# Minibinder variants against a betaproteobacterial ATPase with chaperone activity

Target sequence: MSHDEDLHRDSQVMVPPSFVALYLRPGSSKPTDTRAHIAQRHELCEDMAQMLSEQAATQRAVLSVTEHDVLLRVGRGLLASINVFSPAEARWVLRRLAELLDWPPLPDEALAEEGGAPPA

Starting binder: SERRREEEREEREELLEKLEQMYIILLFEYVTLVWKLRRLIAKEDHDHDHDHDHDSHEEDEEAEEEIAEIMMALEELEEMMEILKRMIAELRQ

The predicted pose of the binder on its target:
Amino acid sequence: MSHDEDLHRDSQVMVPPSFVALYLRPGSSKPTDTRAHIAQRHELCEDMAQMLSEQAATQRAVLSVTEHDVLLRVGRGLLASINVFSPAEARWVLRRLAELLDWPPLPDEALAEEGGAPPA
Amino acid sequence: SERRREEEREEREELLEKLEQMYIILLFEYVTLVWKLRRLIAKEDHDHDHDHDHDSHEEDEEAEEEIAEIMMALEELEEMMEILKRMIAELRQ
């Protein structure tokens, strides 16, 4: 039994291309980490997005802020969790959360402003 | 004029929005800690009724300390979130 086939090399059913891209050097199709580790990171990030979406739905009666404000605050928290998620992973989780909730994603400049990224 | 009631109302609405945003921040931290706790418990423990030999007690102590720290932080977050819910309810009346 080869476990290499569990990752579906020709298909991105388990690990979407957007997540694999986080682990590619510019201009390269060779990942910077093992396929098993990338899949593990994806599972952890997907689990976080799923748990966040469940809590947002559960706390709906308390929340009266806009969808944009929710994503902004969660994004700030994800970016502040540098020991848990890289900045690239944090942005991926936030996009996935918006997809799960069917909300418009945050524009990149909103998180760059909060993440302390240098201006132009 | 002396009629600053609309300004006071706007300030109250701004405070309400800020409290609700703070609640969302705390909720995220709560979920993050639950997520970490689940990973710690799954990594350490779910191995078919393995009750610990003497050799593994050091790893158990480190994990137990981290679990206890997370549980204490969760209790603090729950208390803060409850306080925010009460303040939000009072401002909405």
């Amino acid at each position: 039994m080869s476990h290499d086939e569990d990752l579906h090399r020709d298909s991105q059913v388990m690990v979407p291309p957007s997540f694999v891209a986080l682990y590619l050097r510019p201009g390269s199709s060779k990942p910077t980490d093992t396929r098993a580790h990338i899949a593990q990171r994806h599972e952890l990030c997907e689990d976080m997005a799923q748990m966040l979406s469940e809590q947002a739905a559960t706390q709906r009666a308390v929340l009266s802020v806009t969808e944009h404000d929710v994503l902004l605050r969660v994004g700030r928290g994800l970016l502040a969790s540098i020991n848990v998620f890289s900045p690239a992973e944090a942005r991926w989780v936030l996009r996935r959360l918006a997809e799960l909730l069917d909300w418009p994603p945050l524009p990149d400049e909103a998180l760059a402003e909060e993440g302390g990224a240098p201006p132009a | 004029s002396e009629r600053r009631r609309e300004e006071e109302r706007e300030e109250r609405e701004e405070l309400l929005e800020k409290l609700e945003q703070m609640y969302i921040i705390l909720l995220f931290e709560y979920v993050t800690l639950v997520w970490k706790l689940r990973r710690l418990i799954a990594k350490e423990d779910h191995d078919h009724d393995h009750d610990h030999d003497h050799d593994s007690h050091e790893e158990d102590e480190e994990a137990e300390e981290e679990i206890a720290e997370i549980m204490m932080a969760l209790e603090e977050l729950e208390e803060m979130m409850e306080i925010l819910k009460r303040m939000i309810a009072e401002l909405r009346q």

All structures and binding outcomes here were computed by prediction, and none was measured experimentally.

## The middle of the binder's first helix

The first variant altered the binder by L27Y/R39W, where Leu27 had rested against target Gln55 and Arg39 against target Leu44. Its predicted grip was loosened relative to the starting design. No reliable pose emerged, so neither mutation could be singled out.

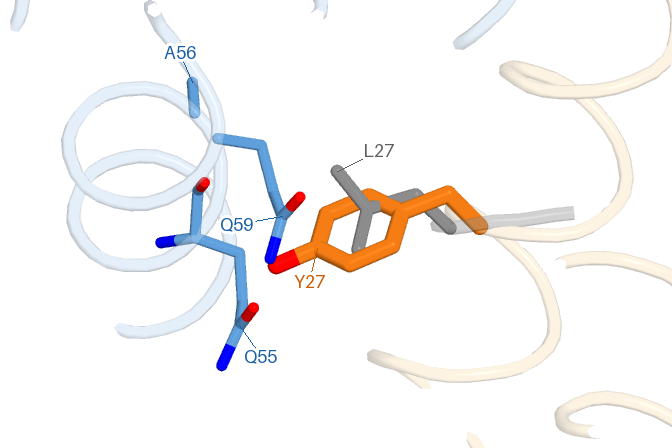
L27Y near target Gln55, Ala56 and Gln59, with the variant laid onto the earlier pose (old side chain gray, new one orange, target residues blue). Each close-up shows one of several predicted models, with close polar atoms joined by dashes; a bond that most other predictions lack is treated as absent in the text.

W35I replaced a binder tryptophan that hydrogen-bonded to the backbone of target Leu44 and lay against Leu44, Asp47, Met48, Met51, Val84 and Phe85. Predicted affinity fell. The binder could not be placed with confidence, plausibly because isoleucine can neither span this largely hydrophobic patch nor donate a side-chain hydrogen bond.

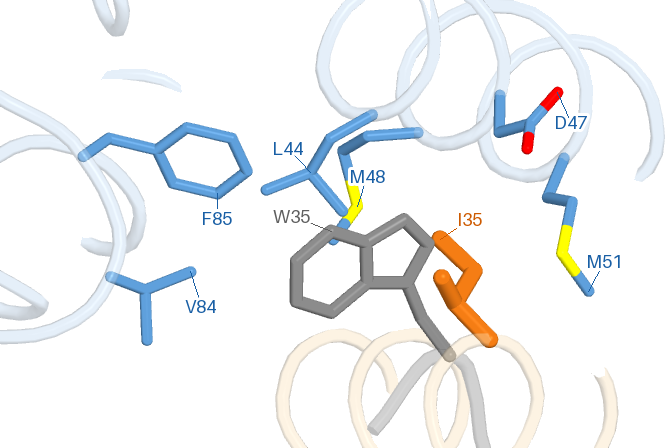
W35I with target Leu44, Asp47, Met48, Met51, Val84 and Phe85.

In V31A/K36I, binder Val31 had contacted target Met51, Leu52 and Gln55, while Lys36 only grazed target Val84. Modelled binding was diminished, and the pose was uncertain. Alanine may have left a gap against the target helix, though its effect was not separated from that of Ile36.

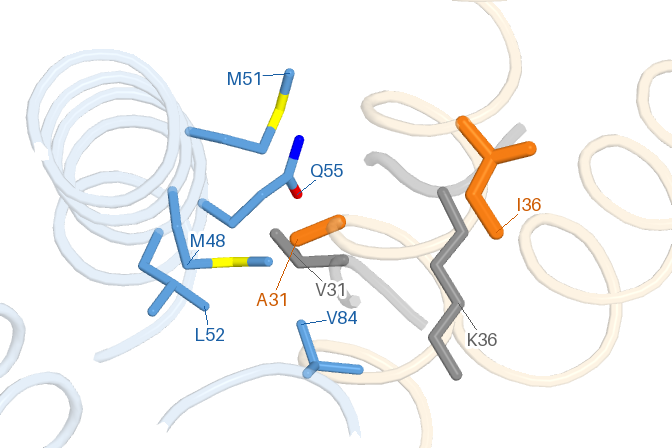
V31A/K36I with target Met48, Met51, Leu52, Gln55 and Val84.

I25Y/V31W changed the same valine along with binder Ile25, which had no consistent target contact. In silico it looked like a downgrade, with no dependable pose. Tryptophan may be too bulky for the valine's site, but Tyr25 could also have contributed.

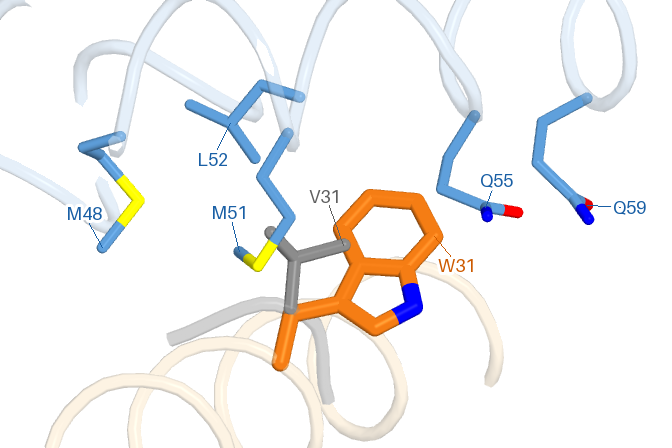
V31W with target Met48, Met51, Leu52, Gln55 and Gln59.

Y23S/L27F replaced binder Tyr23, which hydrogen-bonded to target Gln59 and leaned on Gln59 and Leu63, and Leu27, which touched Gln55. The computed verdict was strongly beneficial, and this became the current lead. Phe27 reached target Leu52, Gln55, Ala56 and Gln59, Ser23 kept only the Leu63 contact, and binder Val31 lost Gln55. The ring's broader coverage may have helped, as may the room freed one helical turn away by serine; the two were not tested apart.

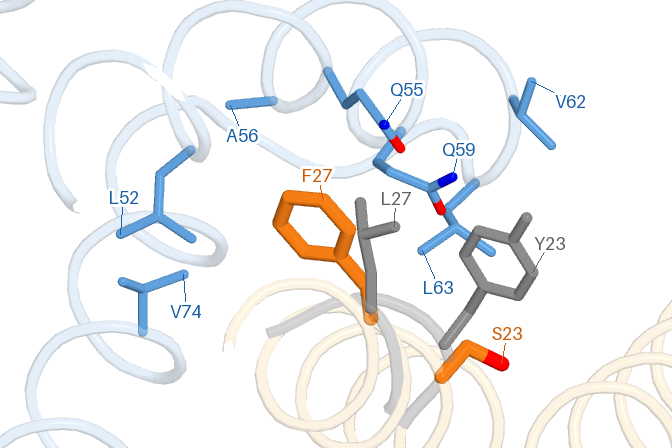
Y23S/L27F with target Leu52, Gln55, Ala56, Gln59, Val62, Leu63 and Val74.

## Toward target Asp47 and Arg73

The current lead was altered by R39H, at a binder arginine that touched target Leu44. Its predicted grip was tightened, and the mutation was carried forward. His39 stayed against Leu44 and also met target Asp47 with a hydrogen bond, while binder Ile24 picked up target Asp69. The compact imidazole probably presents a donor to the carboxylate more readily than a long, flexible arginine did.

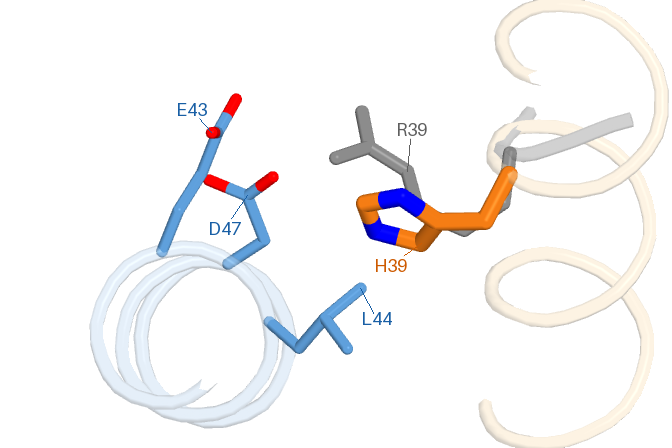
R39H with target Glu43, Leu44 and Asp47.

Q21D/W35I removed binder Gln21, which now lay against target Arg73 and hydrogen-bonded to it, together with Trp35 and its contacts around target Leu44. Predicted affinity fell sharply, and no credible pose was found. W35I had already been harmful alone, so this revealed little about Asp21.

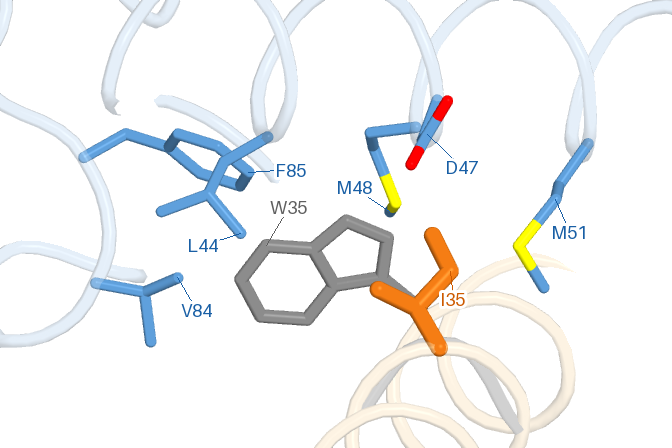
W35I with target Leu44, Asp47, Met48, Met51, Val84 and Phe85, the variant laid onto the earlier pose.

In V31I/R38E, binder Val31 had sat against target Met48, Met51 and Leu52, and Arg38 against Met51. Modelled binding was greatly diminished. The binder shifted, putting Ile31 on target Gly77 and Leu78, Phe28 on Leu52, and Glu38 in a salt bridge with Arg73. Binder Glu20 lost target Val65, and Gln21 lost Arg73. Extra bulk at position 31, or a negative charge introduced near target Asp47, may have disfavored the original placement.

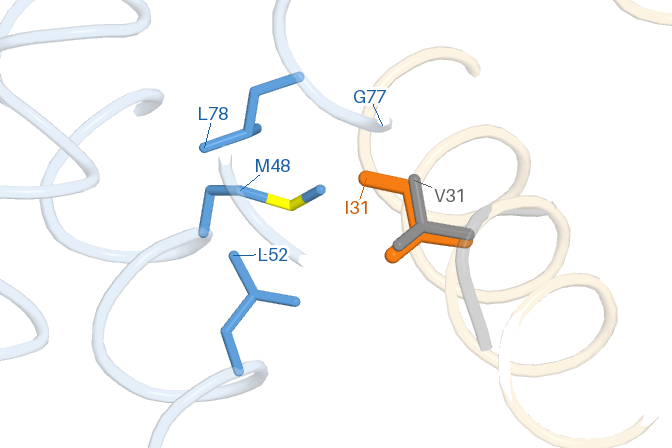
V31I with target Met48, Leu52, Gly77 and Leu78, the old binder laid onto the new pose.

E20Q/I25D changed binder Glu20, which touched target Val65, and Ile25, which by now brushed target Arg73. In silico it looked like an upgrade, and it became the current lead. Gln20 kept Val65 and hydrogen-bonded to the backbone of target Leu63. Asp25 formed a salt bridge with Arg73, while binder Gln21 gave up its hydrogen bond there. An amide can donate to a backbone carbonyl where a carboxylate cannot, and aspartate complements arginine, so either mutation could account for the gain.

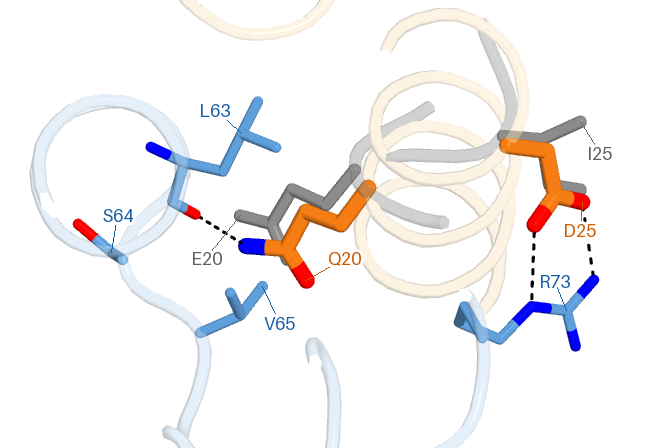
E20Q/I25D with target Leu63, Ser64, Val65 and Arg73.

W35V/R38K replaced binder Trp35, still bonded to the target Leu44 backbone, and Arg38, now only lightly touching target Asp47 and Met51. The computed verdict was strongly detrimental. In a displaced pose, Val35 met target Met48, Leu78, Ser81, Val84 and Phe85, and Lys38 met Leu44 and Asp47. Binder Phe27, Tyr30 and Val31 gained target Val74, Gln55 and Gly77 respectively, but Gln20 lost Leu63 and Val65, and Gln21 lost Arg73. Given the result for W35I alone, losing the indole was the likelier cause.

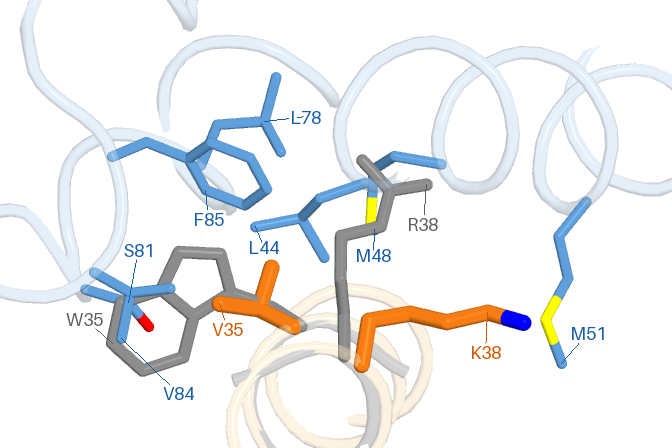
W35V/R38K with target Leu44, Met48, Met51, Leu78, Ser81, Val84 and Phe85, the old binder laid onto the new pose.

## The early part of the binder's first helix

The current lead was altered by E14R/I24L. Binder Glu14 had no persistent target contact, whereas Ile24 nestled against target Val65, Asp69, Val70 and Arg73. The predicted grip stayed about as it was, and the variant was not adopted. Arg14 remained free of the target, and Leu24 kept Val70 and Arg73 while trading Val65 and Asp69 for Leu63. Either aliphatic shape seemed to suit this site.

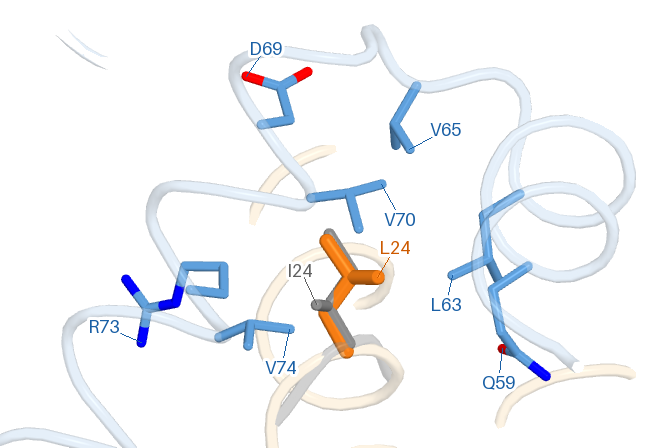
I24L with target Gln59, Leu63, Val65, Asp69, Val70, Arg73 and Val74.

R3N changed a binder arginine that made no regular contact with the target. Predicted affinity held, and the current lead stood. Asn3 made none either, as expected so far from the interface.

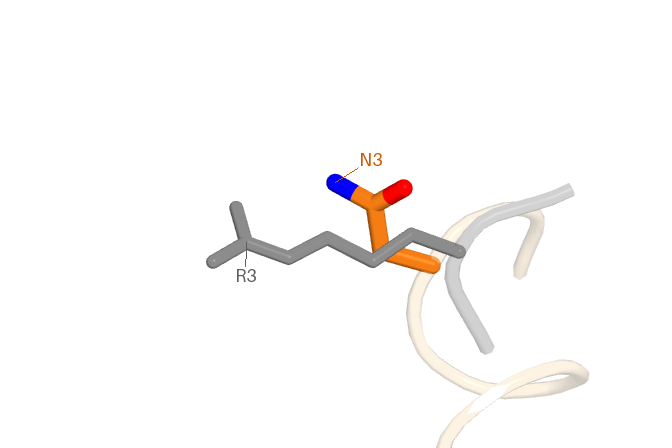
R3N, with no target residue close enough to be drawn.

In F28V, binder Phe28 had covered target Met48, Val74, Gly77 and Leu78. Modelled binding was greatly diminished. Val28 kept the others but no longer reached Met48, and binder Ile24 moved from target Val65 and Asp69 to Leu63. Glycine has no side chain, so the target probably offers a hollow here that a ring fills much better than valine.

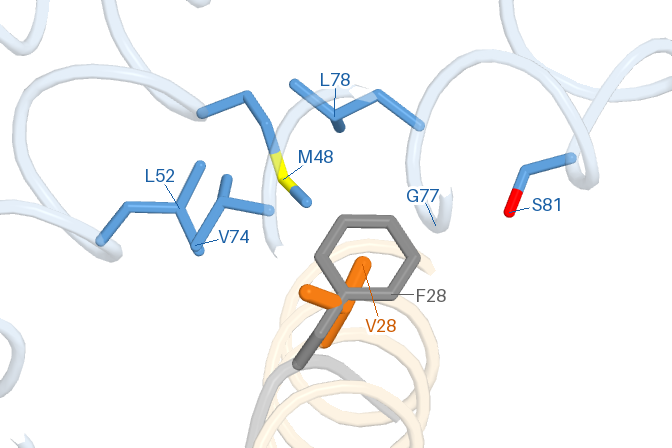
F28V with target Met48, Leu52, Val74, Gly77, Leu78 and Ser81.

Q21R replaced the binder glutamine resting against target Arg73. In silico it looked like a wash, and it was not kept. Arg21 still lay against Arg73, bringing like charges close. The contacts did not explain why this carried no clear cost.

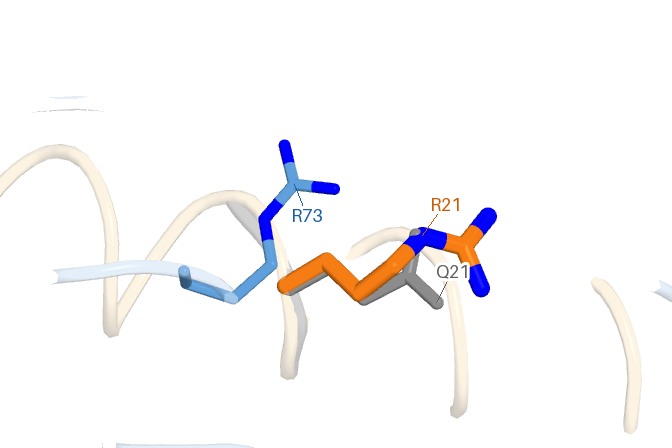
Q21R with target Arg73.

## Along target Leu52 to Ser64

F27M replaced the binder ring lying across target Leu52, Gln55, Ala56 and Gln59. The computed verdict was inconsequential, so Phe27 stayed. Met27 touched only Gln55 and Gln59, but binder Phe28 gained Leu52 and Val31 regained Gln55, while Ile24 exchanged target Val65 and Asp69 for Leu63. Neighbors apparently compensated, suggesting that an aromatic ring was not essential here.

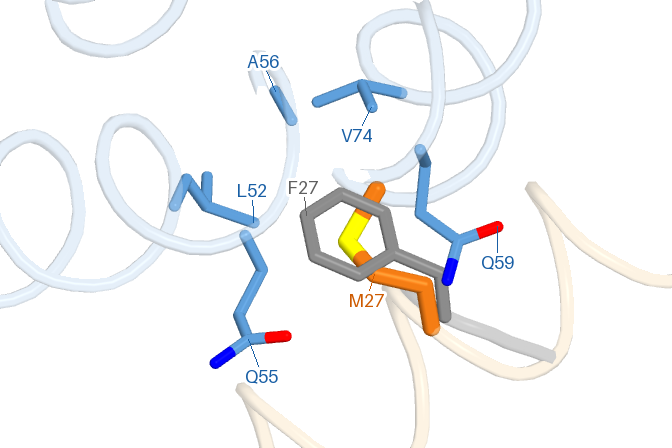
F27M with target Leu52, Gln55, Ala56, Gln59 and Val74.

The current lead was altered by F27Y/R92M, changing that same ring and Arg92 on the binder's second helix, which hydrogen-bonded to target Ser64 and the backbones of Val62 and Leu63. The predicted grip was essentially unchanged, and the variant was set aside. Tyr27 retained the ring's contacts and added hydrogen bonds to the backbones of target Leu52, Gln55 and Ala56, while Met92 simply rested on Ser64. Gains and losses may have cancelled, or both may have been minor.

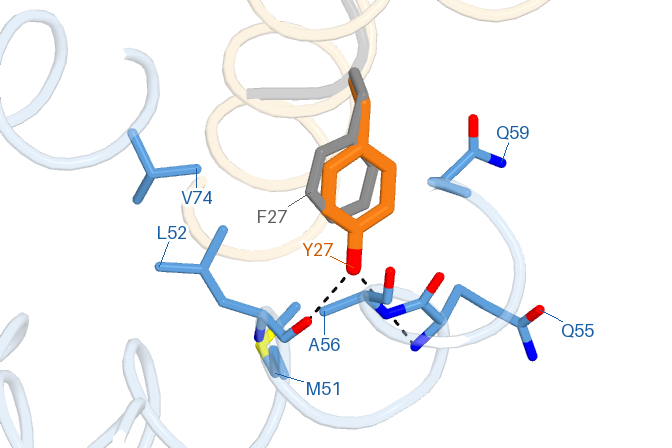
F27Y with target Met51, Leu52, Gln55, Ala56, Gln59 and Val74.

## The resulting interface

The best design carried E20Q/Y23S/I25D/L27F/R39H. It was predicted to bind far better than the starting design, with a confidently modelled interface.

Final binder: SERRREEEREEREELLEKLQQMSIDLFFEYVTLVWKLRHLIAKEDHDHDHDHDHDSHEEDEEAEEEIAEIMMALEELEEMMEILKRMIAELRQ

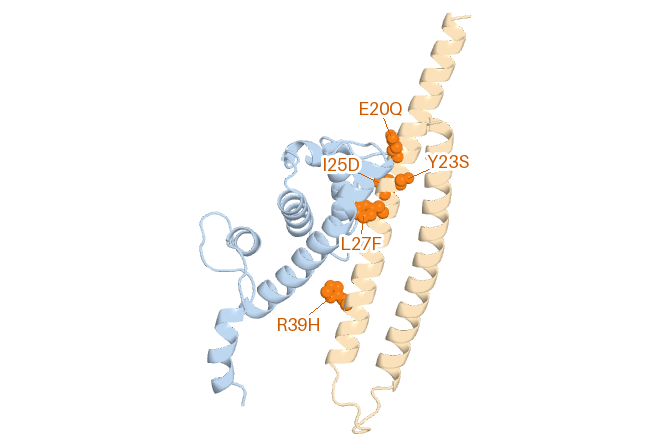
The whole final complex, with the target pale blue, the binder pale orange and side chains that differ from the start as orange spheres.

## What the predictions favor

The predictions favor a binder helix with a hydrophobic center. Trp35 covers the target patch around Leu44, Met48, Met51 and Phe85 while hydrogen-bonding to the backbone, and Phe28 covers Val74, Gly77 and Leu78. Between them, position 31 appears to suit valine, although every alternative came with a second mutation. Position 27 accepted phenylalanine, methionine or tyrosine in designs with a small serine at 23, and position 24 accepted isoleucine or leucine.

At the edges, the predictions favor polar partners: binder His39 for target Asp47 and, as a pair, Gln20 for the Leu63 backbone and Asp25 for Arg73. Binder positions 3, 14, 21 and 92 tolerated some change. The mutations to avoid are above all small branched side chains at 28 or 35, and more tentatively a change of size at 31 or an acid at 38.